# Recognition of a C-type lectin domain by a minibinder

The target is a C-type lectin domain-containing protein from Cyprinidae, the carp family. The sequence used here may be one domain of the whole protein.

Target sequence: FPEFLSVKVFLEVFKLISGSLFGKPCYELVLIRESKTWTEALRYCRDRDMDLVSVDSEQMQRRAMNVTSSASSDHVWLGLHHSCTVGLWFWVNGQTTCYDQWASDYDIDLDKCDETVRSGAIRTRDQLWISRPETDRNNFICNKPP

Its binding site includes helical residues Trp38, Thr39, Leu42 and Arg46, and strand residues His81, Ser83 and Phe90. Loops contribute Cys84 to Val86, Val92 to Gly94, Cys113 to Val117, and Glu134. The binder has 87 residues and meets this surface mainly with its β-strands.

Starting design: MPKFDKQILKFGNYVEVIFRDEETKEQVSFAIEIENGKIVIYLGPGKKYVIESPEELEKAYEEIKKKLSKYGDKALEAIKEAEKLLQ

Folding the sequences together gives this model.
Amino acid sequence: FPEFLSVKVFLEVFKLISGSLFGKPCYELVLIRESKTWTEALRYCRDRDMDLVSVDSEQMQRRAMNVTSSASSDHVWLGLHHSCTVGLWFWVNGQTTCYDQWASDYDIDLDKCDETVRSGAIRTRDQLWISRPETDRNNFICNKPP
Amino acid sequence: MPKFDKQILKFGNYVEVIFRDEETKEQVSFAIEIENGKIVIYLGPGKKYVIESPEELEKAYEEIKKKLSKYGDKALEAIKEAEKLLQ
Repeated sequence: FPEFLSVKVFLEVFKLISGSLFGKPCYELVLIRESKTWTEALRYCRDRDMDLVSVDSEQMQRRAMNVTSSASSDHVWLGLHHSCTVGLWFWVNGQTTCYDQWASDYDIDLDKCDETVRSGAIRTRDQLWISRPETDRNNFICNKPP
Repeated sequence: MPKFDKQILKFGNYVEVIFRDEETKEQVSFAIEIENGKIVIYLGPGKKYVIESPEELEKAYEEIKKKLSKYGDKALEAIKEAEKLLQ
């Protein structure tokens, strides 16, 4: 049994298998079934010590998808914003991540800064991300950090 | 000065300020970020300035004031507000 993992290695393997059970903070996602513009939604969350959800991992995407099942709008706002100041997409929590779930029919040319500023939303029919004019009124997800 | 809407967005150590002319819908914006103890100024896509001296900061603030010149003293107020949010 020298080939068996030490307690330390065993715990590391166990964490990999059970990561969502032990490894990540318990974020509370709250679907707000009121349709608001992106800016109004951001303010709503922040006024309540929350933020629009930042979807930085597959686990967070699955949690977001679970709460969108009860949405009453065709899109659900995320904390995802296209900055015309920088020309890049940002998460409102300031995190930089390579994780994305952009819909395959997403067209980057739609995010031109010659029209209304755009923000990211989950499209309810396929749970993938798409940009929408920030002036659209959608349900949204607030995230209360632990 | 035109009727306008001002939006200030804070993302961690990054603050973006957007002015929107209510009549024309024209938007002008700037951003300030603290990265590795350095000030970074954004004036548009491809217009990123890492500030390495007080002279560069003063010049960048003058560029912000120029870009937002139609908003007069509101541009200076926005710069100060962005600085306060980044403390």

All structures and binding effects described here are computed predictions, not experimental findings. Every mutation is in the binder, and each variant is made from and compared with the reference, the best design up to that point.

## The face of the binder's sheet

The first variant combines Phe11→Glu, Gly12→Arg, Glu16→Tyr and Ser29→Phe. Of the two designs, the reference is predicted to be the better binder by far. In the reference, Phe11 on the first strand rests against the target's His81, Phe90 and Val92, with Gly12 in the adjoining loop. Glu16 on the second strand and Ser29 on the third hydrogen-bond to target Ser83 and Thr85, respectively. The variant cannot be placed reliably on the target. It brings charge to a hydrophobic patch and bulky rings to a polar one, and either could be responsible.

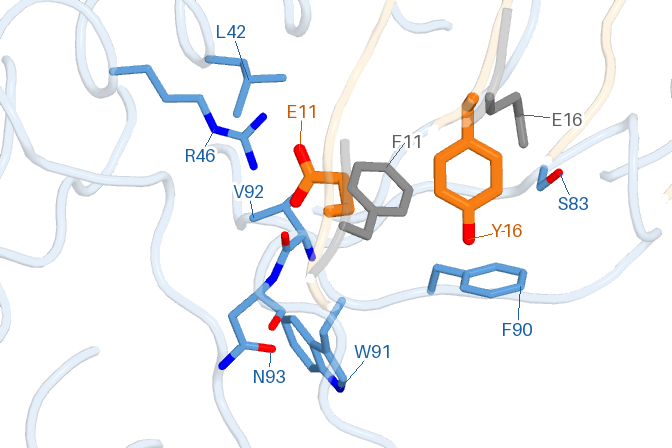
Phe11→Glu and Glu16→Tyr, overlaid on the reference pose near target Ser83, Phe90 and Val92, with old side chains gray, new ones orange and target residues blue. These views use one predicted model apiece and draw its polar contacts as dashes; the discussion ignores those that don't recur across predictions.

After Gln27→Tyr, on the third strand, the modelled interface is plausibly less stable. Gln27 only grazes target Val117, whereas the tyrosine lies against target Cys84, Cys113 and Val117 and hydrogen-bonds to the Cys113 backbone. Binder Glu16 also gains contacts. These additions do not explain the decline, and they show that a more extensive interface need not be predicted to bind better.

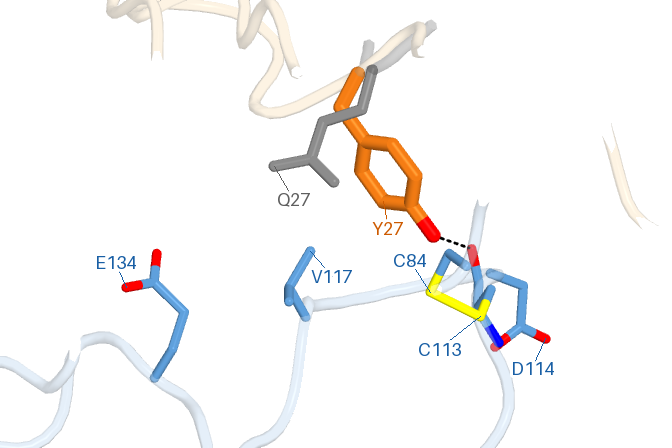
Gln27→Tyr beside target Cys84, Cys113 and Val117.

## The first strand and its neighbours

With Lys10→Trp and Phe11→Trp, affinity is expected to decrease. The backbone hydrogen bond from position 10 to target Arg46 disappears. Trp11 lies against target Gly94 instead of His81, Phe90 and Val92, and binder Tyr14 loses its packing with target Phe90. The large indole rings may not fit where the original side chains sit, although their separate effects are unknown.

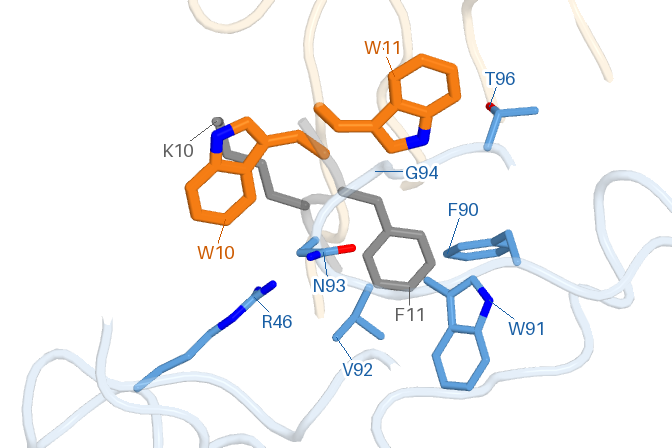
Lys10→Trp and Phe11→Trp near target Arg46, Phe90, Val92 and Gly94.

The variant with Gln7→Lys and Leu9→Phe is predicted to bind more avidly than the reference. Gln7 leans on target Thr39, while Lys7 forms a salt bridge with target Glu134. Phe9 keeps the leucine's contacts with target Trp38 and His81 and also reaches Leu42. Charge pairing and broader hydrophobic contact are both reasonable sources of the gain. Both mutations are carried forward in the new reference.

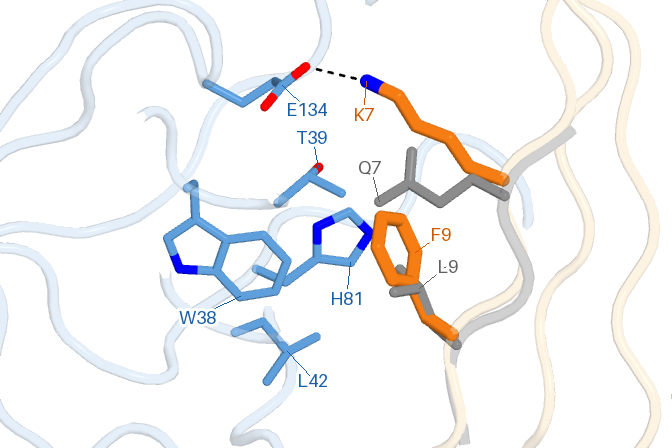
Gln7→Lys and Leu9→Phe with target Trp38, Thr39, Leu42, His81 and Glu134.

## Around target Ser83, Thr85 and Val86

The next variant carries Lys10→Gln, Tyr14→Gln, Ser29→Leu and Phe30→His. The reference is by a wide margin the better predicted binder. Its Tyr14, on the second strand, covers target Val86 and Phe90 and hydrogen-bonds to Ser83. Glutamine lacks that flat nonpolar face, and leucine cannot reproduce the bond from Ser29 to target Thr85. The changes at Lys10, which meets the target through its backbone, and at the marginal Phe30 are harder to judge. No dependable complex emerges.

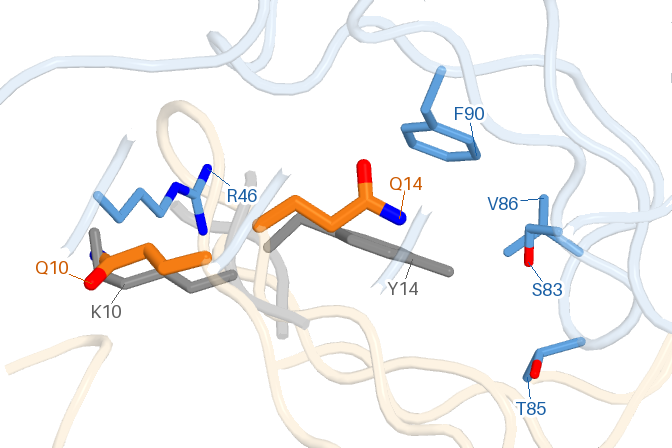
Lys10→Gln and Tyr14→Gln, superposed on the reference pose near target Arg46, Ser83, Val86 and Phe90.

Phe9→Arg, Glu16→Gln, Ser29→Glu and Gly44→Ser together give an interface that is computed to be much less stable. Arginine puts a charge where Phe9 meets target Trp38 and Leu42. The other mutations alter residues that hydrogen-bond to target Ser83 or Thr85. Among them, Gly44 on the fourth strand pairs backbone to backbone with Thr85, a close approach that may leave little room for a side chain. The variant's position is too uncertain to show which change matters.

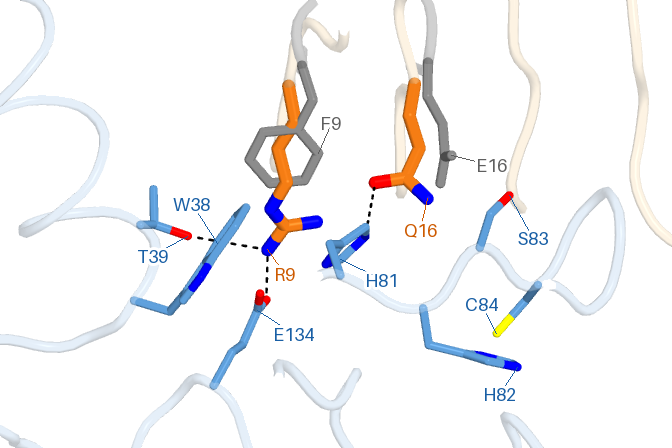
Phe9→Arg and Glu16→Gln near target Trp38, His81 and Ser83.

With Lys10→Pro and Phe30→Leu, affinity is predicted to fall sharply. In the reference, the Lys10 backbone hydrogen-bonds to target Arg46, while Phe30 only brushes target Thr85. Proline has no amide hydrogen and fits poorly within a β-strand, so it may distort this part of the binder. That remains an inference, since Phe30 changes too and the model finds no convincing binding mode.

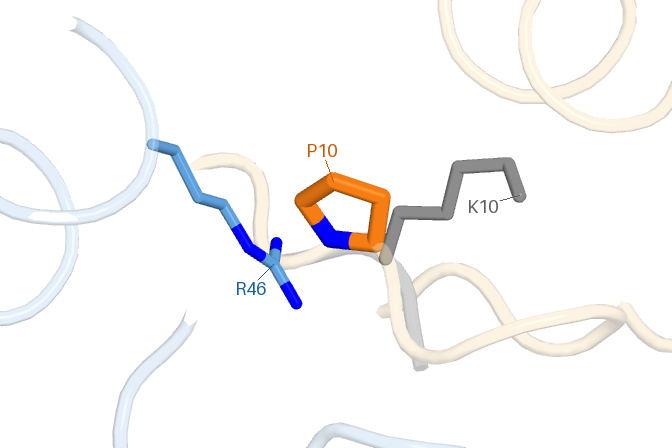
Lys10→Pro, set on the reference pose beside target Arg46.

## The patch around target Trp38, His81 and Phe90

The Phe11→Lys and Tyr14→Asn variant is expected to bind far less avidly than the reference. The two original rings both contact target Phe90, and between them they also cover Trp38, His81, Val86 and Val92. A charged chain and a short amide are poor substitutes for that nonpolar surface, which may be why the variant has no well-defined place on the target.

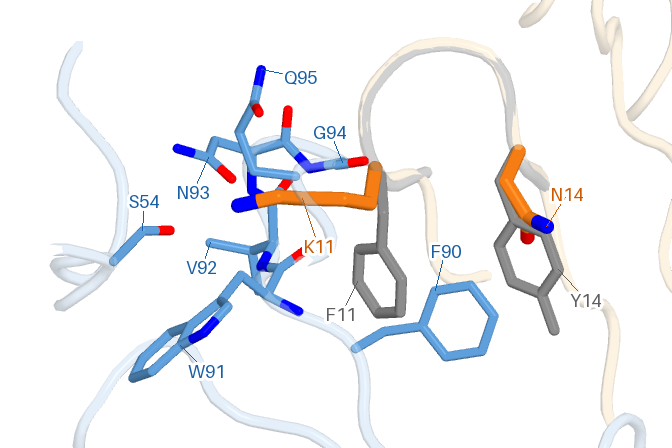
Phe11→Lys and Tyr14→Asn, overlaid on the reference pose near target Phe90, Trp91 and Val92.

Another variant brings together Phe9→Ile, Glu16→Leu, Arg20→Leu and Tyr42→Ile. The prediction strongly favors the reference. Isoleucines replace the rings that meet target Trp38, Leu42 and His81 from position 9, and target Val86 from position 42. Arg20 has only slight contact with target Thr116, but Leu16 cannot make the glutamate's hydrogen bond to target Ser83. The complex is unresolved, which suggests that hydrophobicity does not make up for lost shape and polar pairing.

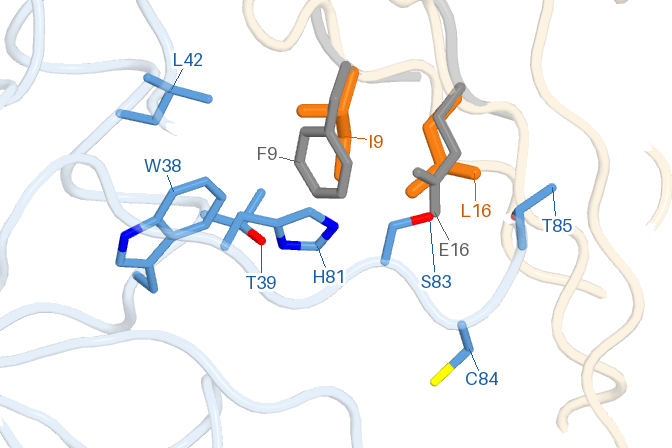
Phe9→Ile and Glu16→Leu, superposed on the reference pose near target Trp38, Leu42, His81 and Ser83.

After Lys10→Trp, Phe11→Leu, Tyr14→Asp and Phe30→Leu, the modelled interface is much less stable. Aspartate places a negative charge where Tyr14 covers target Val86 and Phe90, and leucine offers the same patch less surface than Phe11. Trp10 and Leu30 have each appeared in an unfavorable combination already. Without a trustworthy arrangement of the two chains, the loss cannot be assigned to one mutation.

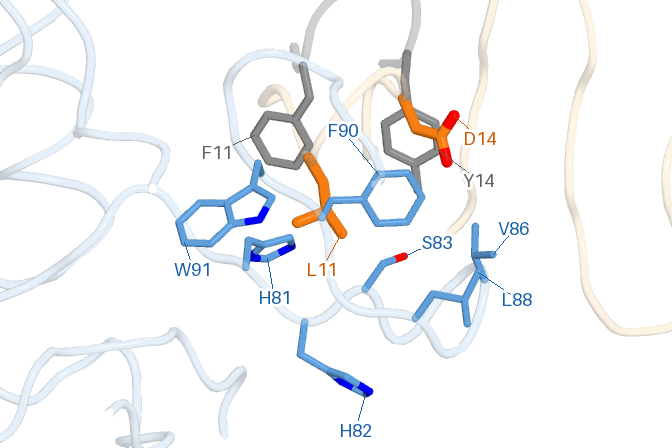
Phe11→Leu and Tyr14→Asp, set on the reference pose near target His81, Ser83, Val86 and Phe90.

## The second strand and nearby loops

With Gly12→Ser, Tyr14→Trp, Ala31→His and Pro45→Tyr, predicted affinity drops steeply. Every replacement is larger than the original. In the reference, Gly12 skims the target's Val92 to Gly94 loop, while Ala31 and Pro45 lie lightly against target Thr85. Crowding is a possible explanation, as is altered loop geometry from losing glycine and proline. The variant yields no reliable complex in which to check either idea.

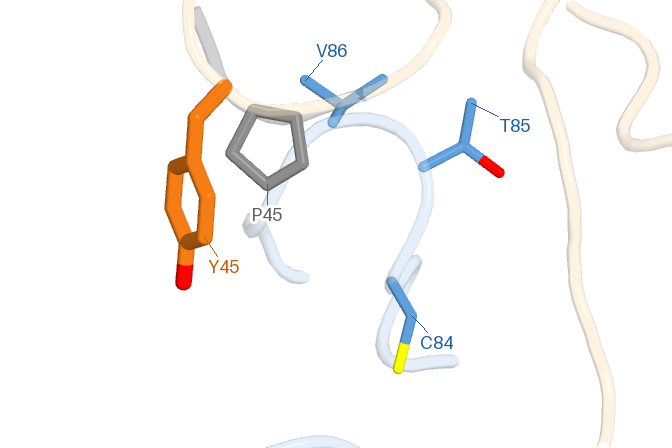
Pro45→Tyr, overlaid on the reference pose beside target Cys84, Thr85 and Val86.

The Phe11→Met and Glu16→Lys variant is expected to bind much less avidly than the reference. Methionine preserves the nonpolar character of position 11, opposite target Phe90 and Val92. Lysine reverses the charge at position 16 and cannot accept a hydrogen bond from target Ser83 as glutamate can. It is the likelier cause on chemical grounds, though the variant's placement is uncertain.

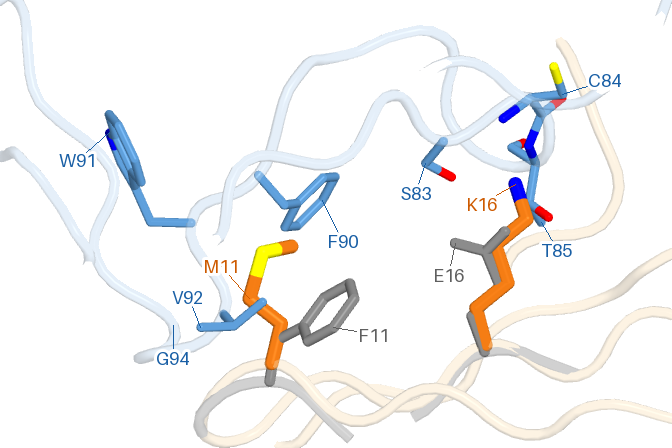
Phe11→Met and Glu16→Lys, superposed on the reference pose near target Ser83, Thr85, Phe90 and Val92.

The next mutation is Tyr14→Phe. Of the two designs, the variant is the better predicted binder. The ring still packs against target Val86 and Phe90, the hydrogen bond to Ser83 is gone, and binder Pro45 now settles against target Val86. Because only a hydroxyl is removed, that bond appears dispensable, and it may not repay the cost of stripping water from the hydroxyl. Phe14 is kept, and this variant becomes the reference.

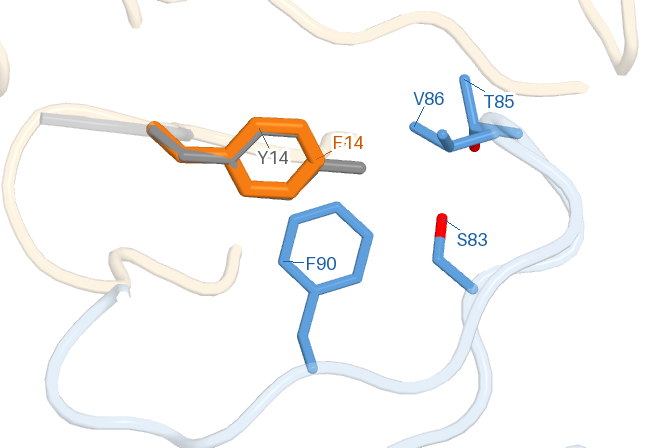
Tyr14→Phe among target Ser83, Thr85, Val86 and Phe90.

## The outer strands and the target's Cys113 to Val117 loop

After Lys6→Thr, Tyr42→Leu, Tyr49→Lys and Ala60→Leu, the computed interface is far less stable. Leu42 of the binder still contacts target Val86, and positions 6, 49 and 60 have no lasting target contact before or after. Binder Ile18 gains packing with target Val117, while binder Phe11 loses it with target Phe90. These shifts hardly explain so large a decline, and the mutations may instead disturb the binder's own fold.

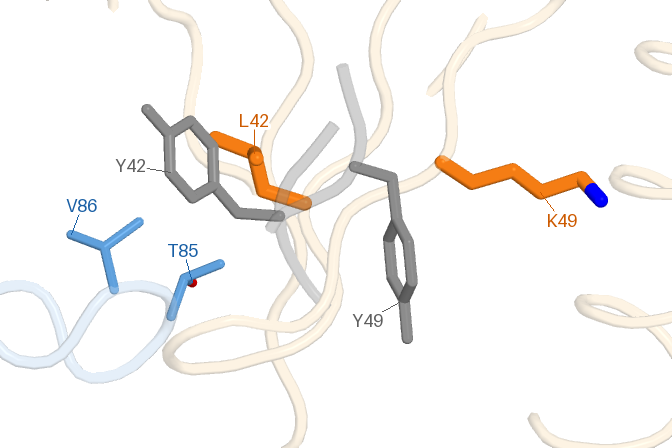
Tyr42→Leu and Tyr49→Lys, shown with target Thr85 and Val86.

With Phe9→Leu, Phe11→Met, Gln27→Ile and Lys48→Glu, affinity is expected to increase. Leu9 retains contact with target Trp38 and His81 but gives up Leu42. Met11 retains target His81, Phe90 and Val92 but gives up Trp38. Ile27 packs against target Thr116, where glutamine only skirted the loop, and position 48 stays out of contact. Binder Arg20 and Lys25 now engage target Glu115, and binder Glu16 gains a hydrogen bond to the target's Thr85 backbone.

A closer fit along the target's loops may account for the gain, though no mutation is isolated. The tolerance of Met11 here also strengthens the earlier suspicion of Lys16. All four mutations pass into the new reference.

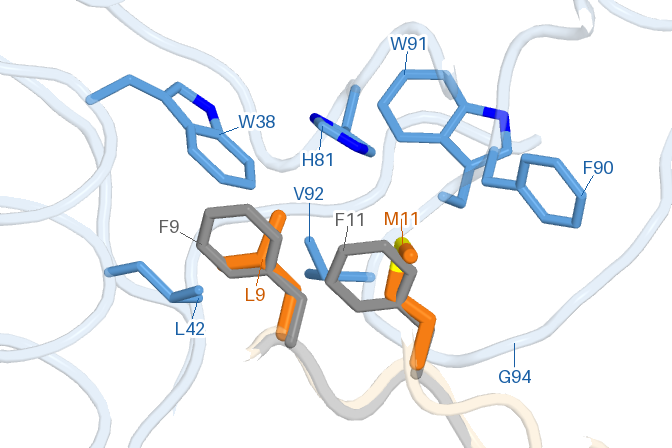
Phe9→Leu and Phe11→Met against target Trp38, Leu42, His81, Phe90 and Val92.

The variant with Lys7→Arg, Leu9→Asn, Gly12→Tyr and Ile18→Gln is predicted to bind far less avidly than the reference. Arginine keeps the charge that pairs with target Glu134. However, polar amides replace Leu9, against target Trp38 and His81, and Ile18, against target Val117. Tyrosine also adds bulk to the loop facing target Asn93 and Gly94. Lost packing or crowding could each explain why no credible complex is found.

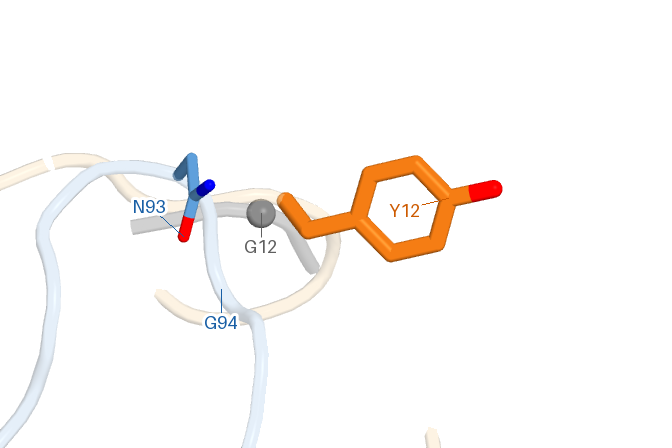
Gly12→Tyr, set on the reference pose beside target Asn93 and Gly94.

A further variant pairs Glu16→Leu with Ile27→Glu. The reference is predicted to be much the better binder. Its Glu16 hydrogen-bonds to target His81, Ser83 and Thr85, which a leucine side chain cannot do. Glu27 replaces the nonpolar contact with target Thr116 and brings a negative charge toward the target's acidic Asp114 and Glu115. Either change could contribute, and the model leaves the variant's position undetermined.

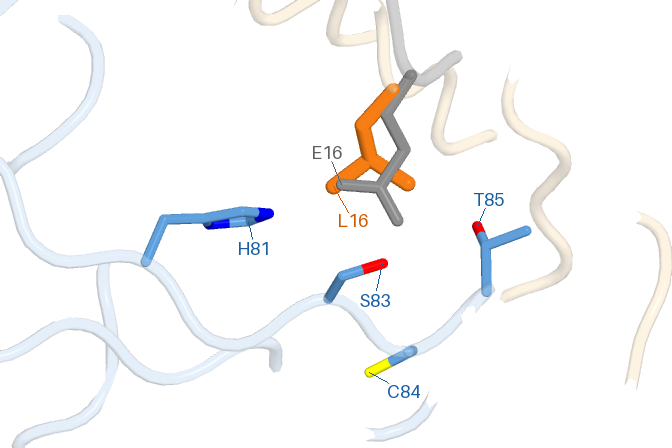
Glu16→Leu, overlaid on the reference pose near target His81, Ser83 and Thr85.

## The interface as a whole

The best design carries Gln7→Lys, Phe11→Met, Tyr14→Phe, Gln27→Ile and Lys48→Glu, with position 9 back at its original leucine. It is predicted to bind far better than the starting design, and its interface is modelled with confidence.

Final design: MPKFDKKILKMGNFVEVIFRDEETKEIVSFAIEIENGKIVIYLGPGKEYVIESPEELEKAYEEIKKKLSKYGDKALEAIKEAEKLLQ

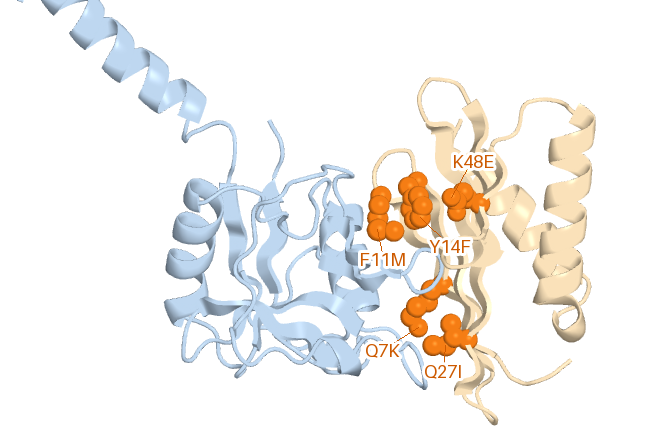
The final complex, with the target pale blue, the binder pale orange and side chains that differ from the start as orange spheres.

The predictions favor nonpolar side chains over the target's Trp38, His81, Val86, Phe90 and Val92: leucine or phenylalanine at binder position 9, methionine or phenylalanine at 11, and phenylalanine at 14. The preference for Phe14 over tyrosine is the only gain traced to a single mutation.

Beside this patch, the favored designs keep Glu16, Ser29 and the Gly44 backbone hydrogen-bonded around target Ser83 and Thr85, with binder Tyr42 and Pro45 against target Val86. Every variant that replaces Glu16 is predicted to bind far worse, although each carries other mutations. At the edges, binder Lys7 pairs with target Glu134 and the Lys10 backbone with target Arg46, while binder Ile18, Arg20, Lys25 and Ile27 line the target's Glu115 to Val117 stretch.

The predictions disfavor tyrosine at binder position 27. On the weaker evidence of combined mutations, they also argue against charged or polar amide side chains at 9, 11 and 14, tryptophan or proline at 10, tryptophan at 11 or 14, and larger residues in place of Gly12, Ser29 and Gly44.